A nanobody against a bacterial helix-turn-helix domain

We start with a nanobody that rests all three of its binding loops on the target, a bacterial helix-turn-helix domain protein. The interfaces are generated by a model, and every effect on binding is computed from them, with nothing measured.

The target's sequence is: MPVIDVKATGNNIKNIIRSKGFKISDVQARCGFNTPQAIFKWMRGDAVPTIDNLIILADMFDTPIDKIIIVTRI

The starting nanobody's sequence is: DVQLVESGGGLVQAGGSLRLSCAASGFTFRGYAMYWGRQAPGKGREWVSGISSLGSRTAYASSVKGRFTISRDNAKNTLYLQMNNLKPEDTALYYCVKGDPRPPISLSGIGPNSYWGQGTQVTVSS

Predicted starting complex, target first:
């Protein structure tokens, strides 16, 4: 059964932000968030970005959604 | 405040070339897909070209493909349009466009909530 690895997805988002030279504040601004808390939740593995947020991240990072989310089988 | 300032327009003979520039400020330029749009006299605004945030993907309207090249320099916060083999039908006010941040659209179109600059006039004489 395919499932999103929430922890690995969060770590991947963190790594993309760093490797592509973005700041957390850049992601916050792009998503229209008043605080960075949702982004920290993603990076900790406490939440998965919504589909709407994944579309924004893919556009910003110049990276397809399937290279942002990490899927495993259980 | 978002600012997009186009330059490089002018009068040119058919077959000639121009290079348009757009200086961007007030936002994280490298985080957005960017576009060129144009408006010919008596017509509506038209998508010309798009480039992804980091420059890995580009798209062109069929009418300009092979003649125009979009590029960006994220270190200088600058968008470019190299226009070669210009035709009288390319006469228009050319706009730099910052893509709609939410939701973004494909490179092959400009969303309704996109930010447009003031434009630079390109006039191609026959």
């Amino acid at each position: 059964m395919p499932v999103i690895d929430v922890k690995a997805t969060g770590n991947n988002i963190k790594n993309i932000i760093r490797s592509k030279g973005f700041k957390i504040s850049d992601v916050q601004a792009r998503c229209g968030f008043n605080t960075p808390q949702a982004i920290f939740k993603w990076m900790r593995g406490d939440a998965v970005p919504t589909i709407d947020n994944l579309i924004i991240l893919a556009d910003m990072f110049d990276t397809p959604i399937d290279k942002i989310i990490i899927v495993t089988r259980i | 405040d978002v600012q997009l300032v186009e330059s490089g327009g002018g009068l040119v003979q058919a077959g000639g070339s121009l290079r348009l520039s757009c200086a961007a400020s007030g936002f994280t330029f490298r985080g957005y897909a960017m576009y060129w749009g144009r408006q010919a006299p008596g017509k509506g605004r038209e998508w010309v070209s798009g480039i992804s945030s980091l420059g890995s993907r580009t798209a062109y309207a069929s009418s300009v493909k092979g003649r125009f090249t979009i590029s960006r320099d994220n270190a200088k916060n600058t968008l470019y349009l190299q226009m070669n083999n210009l035709k009288p039908e390319d006469t228009a006010l050319y706009y730099c466009v910052k893509g709609d941040p939410r939701p973004p659209i494909s490179l092959s179109g400009i969303g309704p909530n996109s930010y447009w600059g003031q434009g630079t006039q390109v006039t191609v004489s026959s």

Residues are numbered sequentially along each chain, without an antibody numbering scheme, and both chains happen to have an R30. The binder's CDR1 lies along target K20, G21, F22, D26 and R30. CDR2 gathers around target D62 and the backbone of D59 and M60, while CDR3 reaches from target R30 across to I55, I56 and D59. Each step makes a substitution in the binder and is compared with the working design, the best one so far.

We begin in CDR3. With P104F, the binder is expected to bind less tightly. The proline lies against target I55, I56 and D59, whereas the phenylalanine finds no lasting contact. A larger hydrophobic ring apparently cannot stand in for proline's compact shape, so we keep P104.

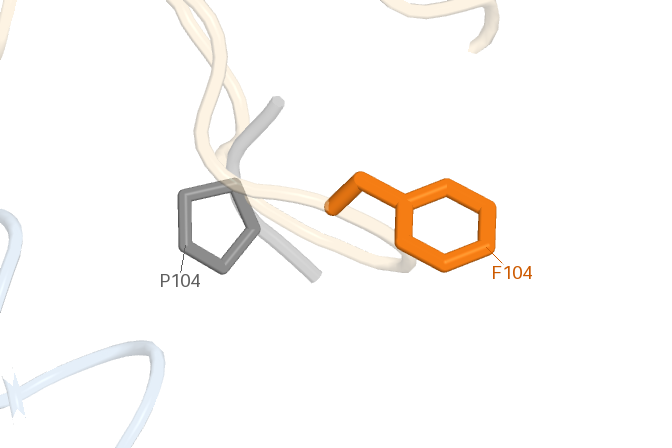
P104F, with the old binder laid onto the new pose and no target residue near enough to draw; close-ups show old side chains in gray, new ones in orange and target residues in blue. The close-ups each come from a single predicted structure, whose polar contacts are dashed; a bond that most other predictions lack is treated as absent in the text.

Scoring A33Y, in CDR1, suggests much poorer binding. The alanine only grazes target D59, and with tyrosine the model cannot place the binder reliably. A rigid ring may be hard to fit here, though we have no contacts to confirm that.

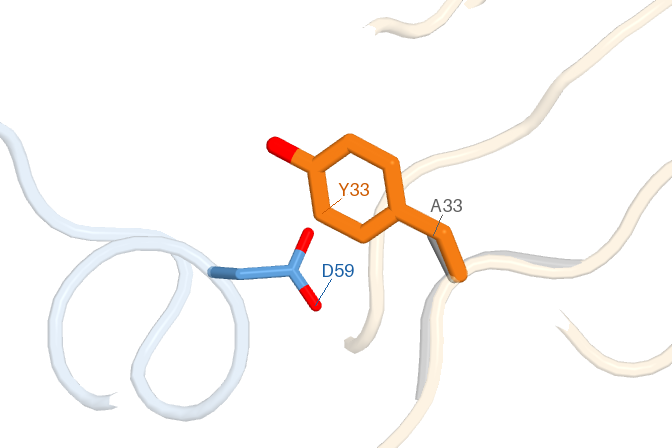
A33Y laid onto the earlier design's pose, with target D59.

At the same position, binding after A33R is predicted to beat that of the working design. Where alanine hardly reaches, arginine lies against target D59 and forms a salt bridge with it. A flexible, positive side chain seems well matched to this acidic helix residue, even though binder R57 loses its salt bridge to target D62. We carry A33R forward.

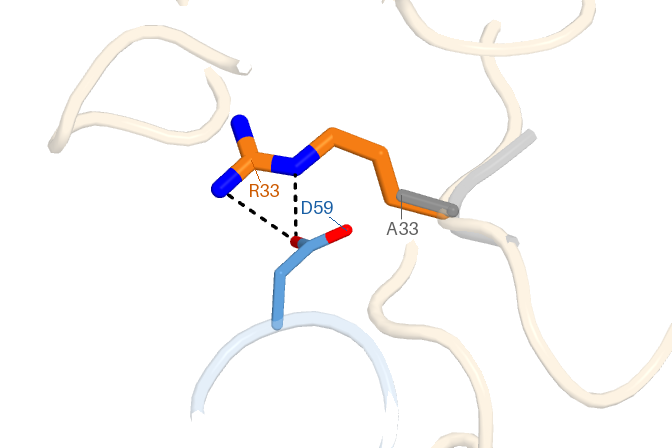
A33R, with target D59.

With P101V, in CDR3, we expect weaker binding. The proline's backbone hydrogen bond to target R30 gives way to simple packing. Binder R102 also leaves target I56, and binder P103 leaves target D59, which hints that P101 shapes the loop around it. The proline stays.

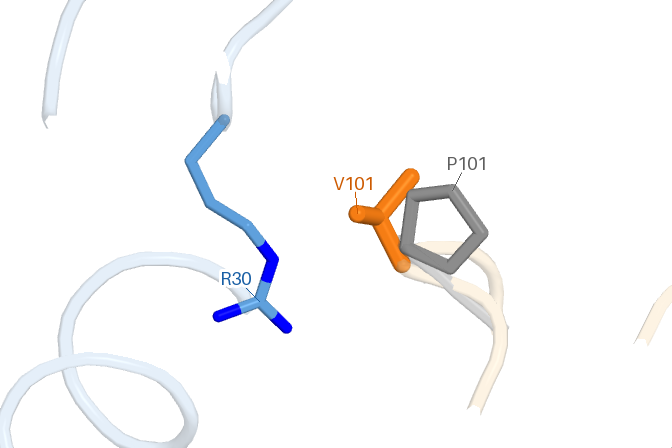
P101V, with target R30.

Scoring R30L, in the binder's CDR1, points to poorer binding. The arginine hydrogen-bonds to the backbone of target K20 and G21 and rests on G21 and F22. Leucine retains only the F22 contact. Its side chain cannot donate a hydrogen bond, which is the likely cost at a spot where a target helix ends and exposes its backbone.

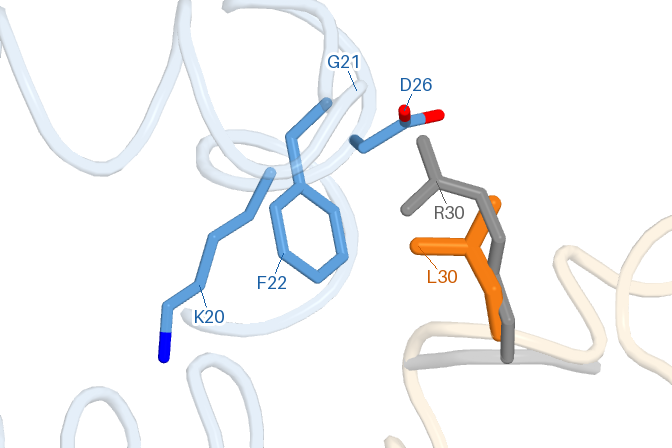
Binder R30L, with target K20, G21, F22 and D26.

Moving to CDR2, predicted binding after S53Y falls far below that of the working design. The serine hydrogen-bonds to the backbone of target D59 and M60, and the tyrosine variant has no dependable pose. Both residues carry a hydroxyl, but this close approach probably leaves no room for a ring.

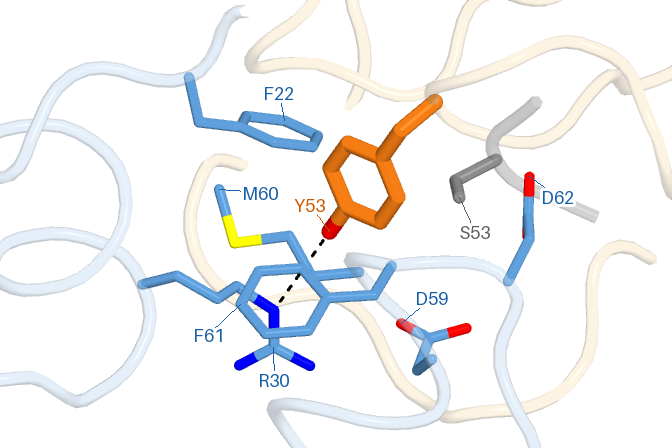
S53Y, with target F22, R30 and D59 through D62.

With P103L, in CDR3, the binder is expected to bind far less tightly. The proline sits on target D59, but leucine makes no consistent contact, and binder R102 comes off target I56. Proline restricts the backbone, so replacing it may loosen this whole stretch.

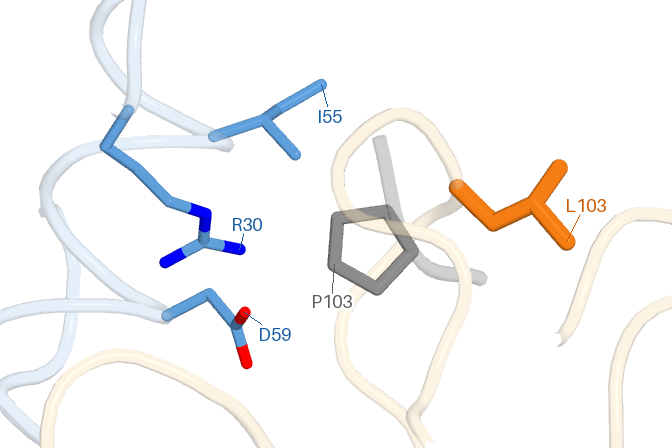
P103L, with target R30, I55 and D59.

Scoring G31A, in CDR1, suggests better binding. The backbone hydrogen bond to target R30 survives, and the new methyl group touches target M60. That small addition plausibly covers some hydrophobic surface without crowding its neighbours. G31A joins A33R in the working design.

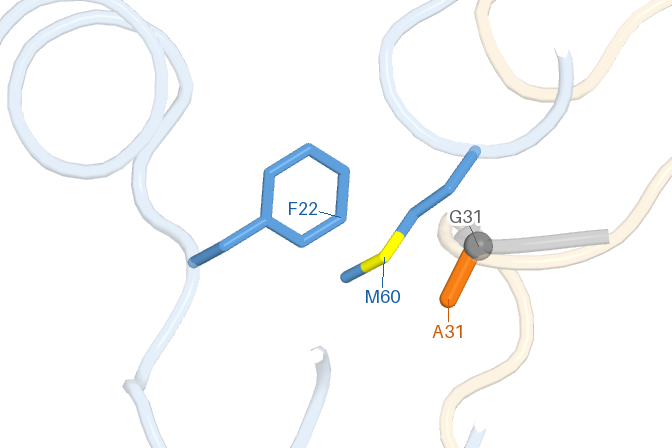
G31A, with target F22 and M60.

Binding after L54Y, in CDR2, is predicted to be on par with that of the working design. Like leucine, tyrosine lies against target K20 and D62 and keeps a backbone hydrogen bond to D62. It adds a hydrogen bond to the K20 backbone and packing on target F22, which binder A31 now touches too. The contacts don't tell us why these additions bring no clear gain, and we keep leucine.

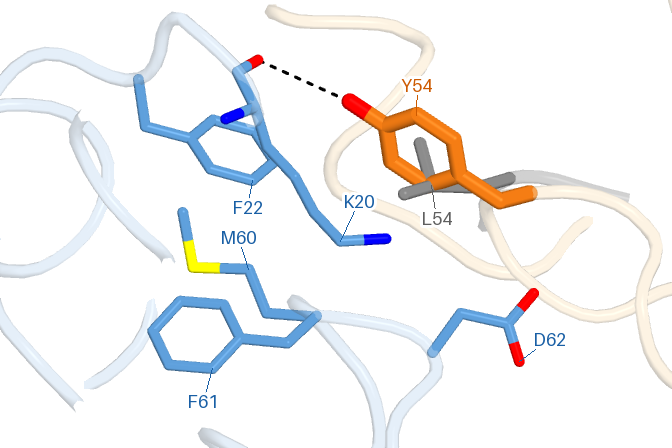
L54Y, with target K20, F22, M60, F61 and D62.

With P103A, we expect much weaker binding. Alanine loses the proline's contact with target D59, and new packing on D59 from binder R33 and I105 does not make up for it. A small replacement fares as badly as leucine, so bulk alone is unlikely to be the problem.

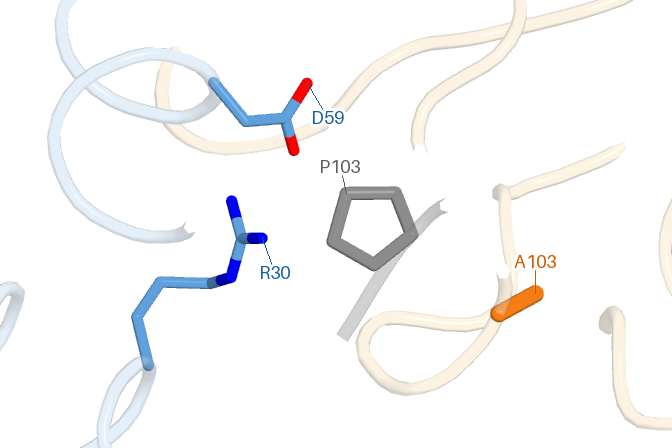
P103A, with target R30 and D59.

Scoring Y32F, in CDR1, indicates poorer binding. Either ring packs against target R30, and the variant even gains salt bridges, from binder R30 to target D26 and from binder R57 to target D62. These contacts leave the decline unexplained. The tyrosine, with its hydroxyl, stays.

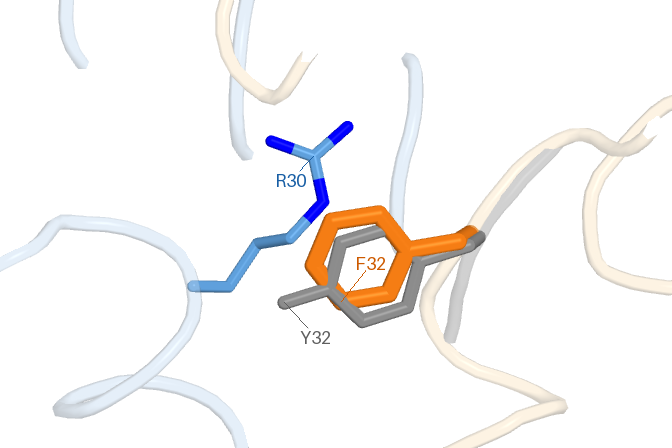
Y32F, with target R30.

Binding after L54K is predicted to be far worse than that of the working design. Lysine keeps the packing and backbone hydrogen bond at target D62 but loses target K20, while binder A31 picks up target F22. We might expect a positive charge to suit D62, yet no salt bridge appears, and the like charge of K20 may push the lysine away.

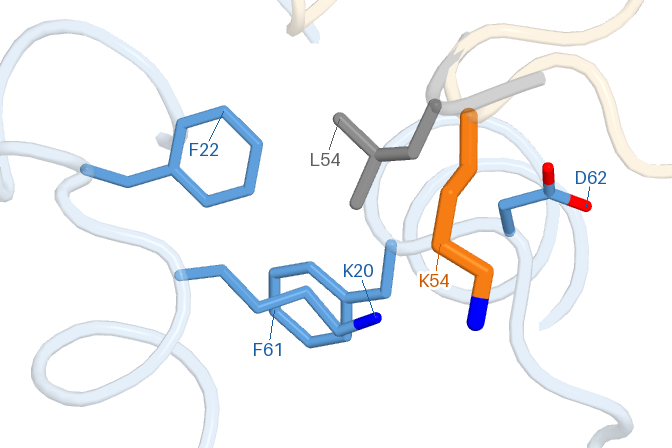
L54K, with target K20, F22, F61 and D62.

With S53R, the binder is expected to bind much less tightly. In place of serine's hydrogen bonds to the backbone of target D59 and M60, we get no trustworthy pose at all. Despite the acidic residues nearby, arginine is probably too large, as tyrosine seems to be.

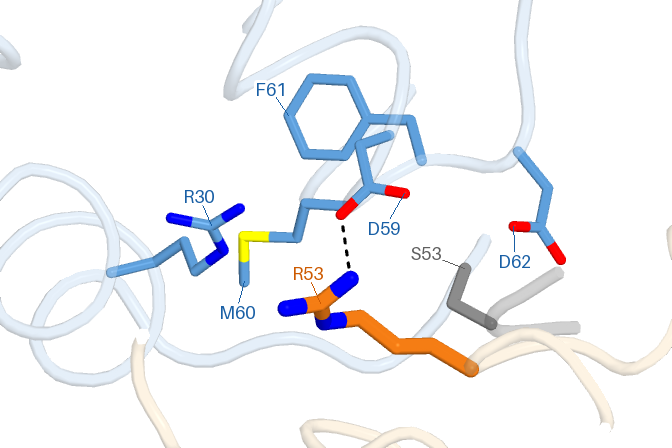
S53R, with target R30 and D59 through D62.

We return to P101V, now with A31 in place, and scoring again suggests poorer binding. This time valine keeps the backbone hydrogen bond to target R30, so losing that bond cannot explain both results. Proline's constraint on the loop is the more consistent interpretation.

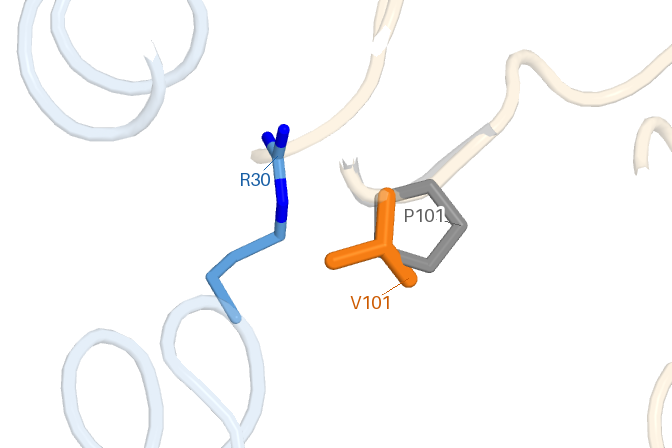
P101V on the design carrying A31, with target R30.

Next door, predicted binding after R102K is about level with that of the working design. Arginine and lysine both lie against target I56, presumably through the hydrocarbon part of their long side chains. Either seems to serve, and we keep arginine.

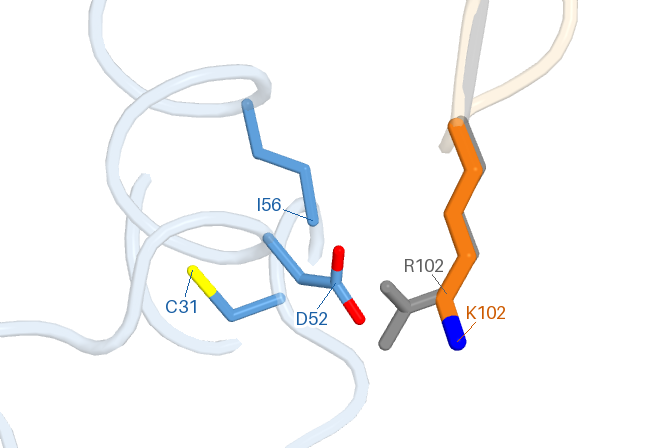
R102K, with target C31, D52 and I56.

With P103N, we expect the binder to hold far less tightly. Asparagine makes no stable contact where proline meets target D59, although binder P104 now packs there and binder R57 regains its salt bridge to target D62. Large, small and polar replacements all suffer, which points to the proline ring itself.

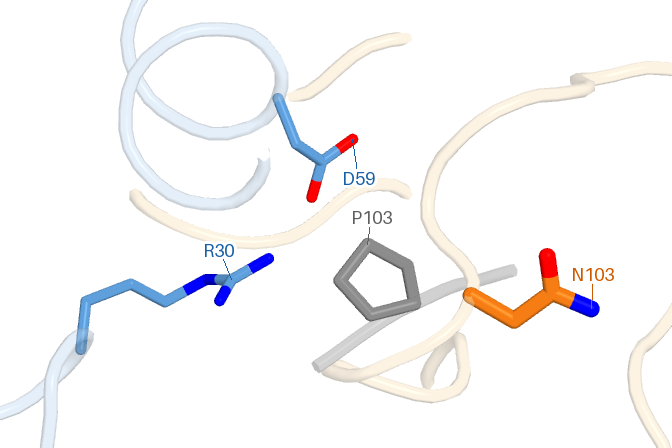
P103N, with target R30 and D59.

Scoring R30H in the binder suggests better binding. Histidine gives up arginine's hydrogen bond to target K20 and its packing on G21, but keeps the hydrogen bond to the G21 backbone and the packing on F22. Binder A31 also settles against target F22. Unlike leucine, histidine can both pack and donate a hydrogen bond, and its compact ring may fit better than arginine's long chain. We carry R30H forward.

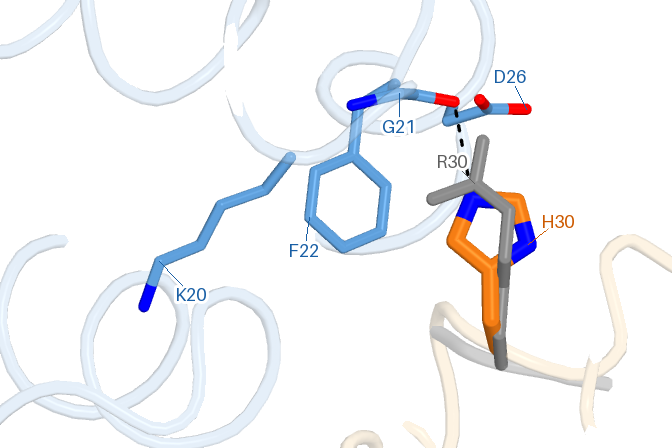
Binder R30H, with target K20, G21, F22 and D26.

Binding after L54D is predicted to fall far short of the working design's. Leucine's contacts with target K20 and D62 are replaced by a negative charge close to D62, and the binder shifts, probably through repulsion. Binder H30 moves its hydrogen bond from the target's G21 backbone to that of K20 and packs on G21. Binder A31 trades target M60 for D26, and binder Y32 loses target R30. Leucine stays.

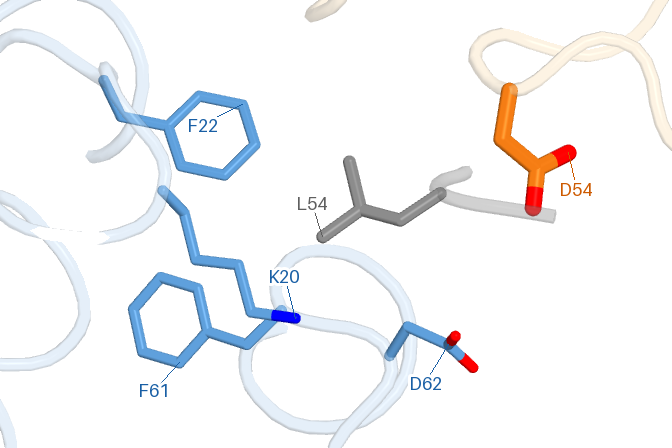
L54D, with target K20, F22, F61 and D62.

With S53F, the binder is expected to bind far more weakly. Phenylalanine has no hydroxyl to replace serine's hydrogen bonds to the backbone of target D59 and M60, and the model finds no reliable pose. As with tyrosine and arginine, size is the likely obstacle.

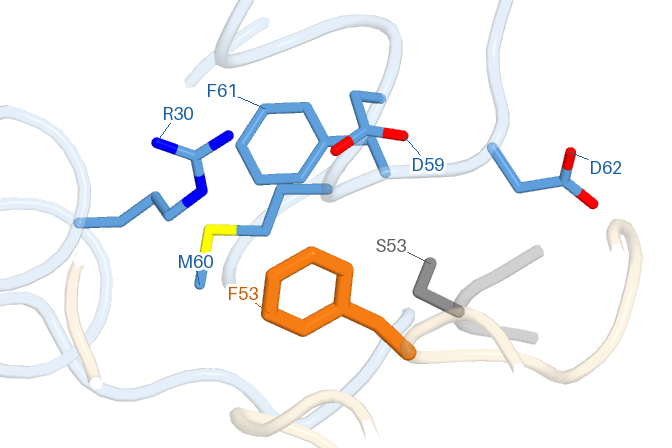
S53F, with target R30 and D59 through D62.

The best design overall carries R30H, G31A and A33R, all in CDR1. It is predicted to bind far better than the starting nanobody, and its modelled interface is confident.

Its sequence is: DVQLVESGGGLVQAGGSLRLSCAASGFTFHAYRMYWGRQAPGKGREWVSGISSLGSRTAYASSVKGRFTISRDNAKNTLYLQMNNLKPEDTALYYCVKGDPRPPISLSGIGPNSYWGQGTQVTVSS

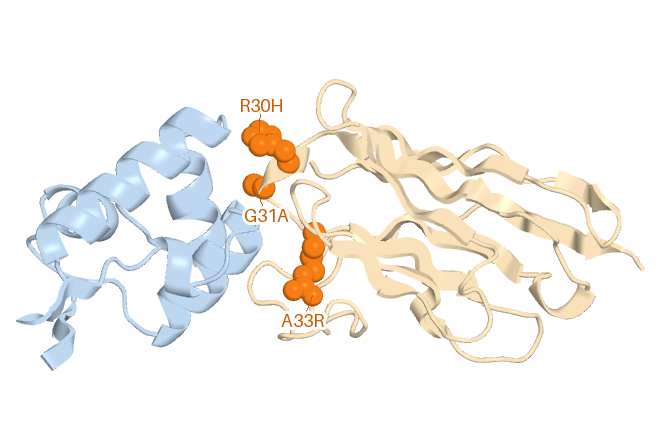
The whole final complex, with the target in pale blue, the binder in pale orange and the side chains that differ from the start as orange spheres.

So what does this target want from a binder? In CDR1, the predictions favor a compact hydrogen-bond donor at position 30, facing target G21 and F22, and a methyl group at 31 against target F22 and M60. They favor tyrosine at 32 on target R30, and arginine at 33 paired with target D59. Binder T28 adds a hydrogen bond to target D26, though no step tests it.

In CDR2, they favor a small serine at 53 against the backbone of target D59 and M60, and an uncharged residue such as leucine or tyrosine at 54 against target K20 and D62. Binder S52, G55 and S56, also untested, surround target D62 with hydrogen bonds. In CDR3, they favor keeping the prolines at 101, 103 and 104, with arginine or lysine at 102 on target I56.

The predictions argue against bulk at binder position 53, either charge at 54, tyrosine at 33, phenylalanine at 32 and leucine at 30. They favor small, well-matched additions on loops that keep their shape, and extra contacts alone are no guarantee of better predicted binding.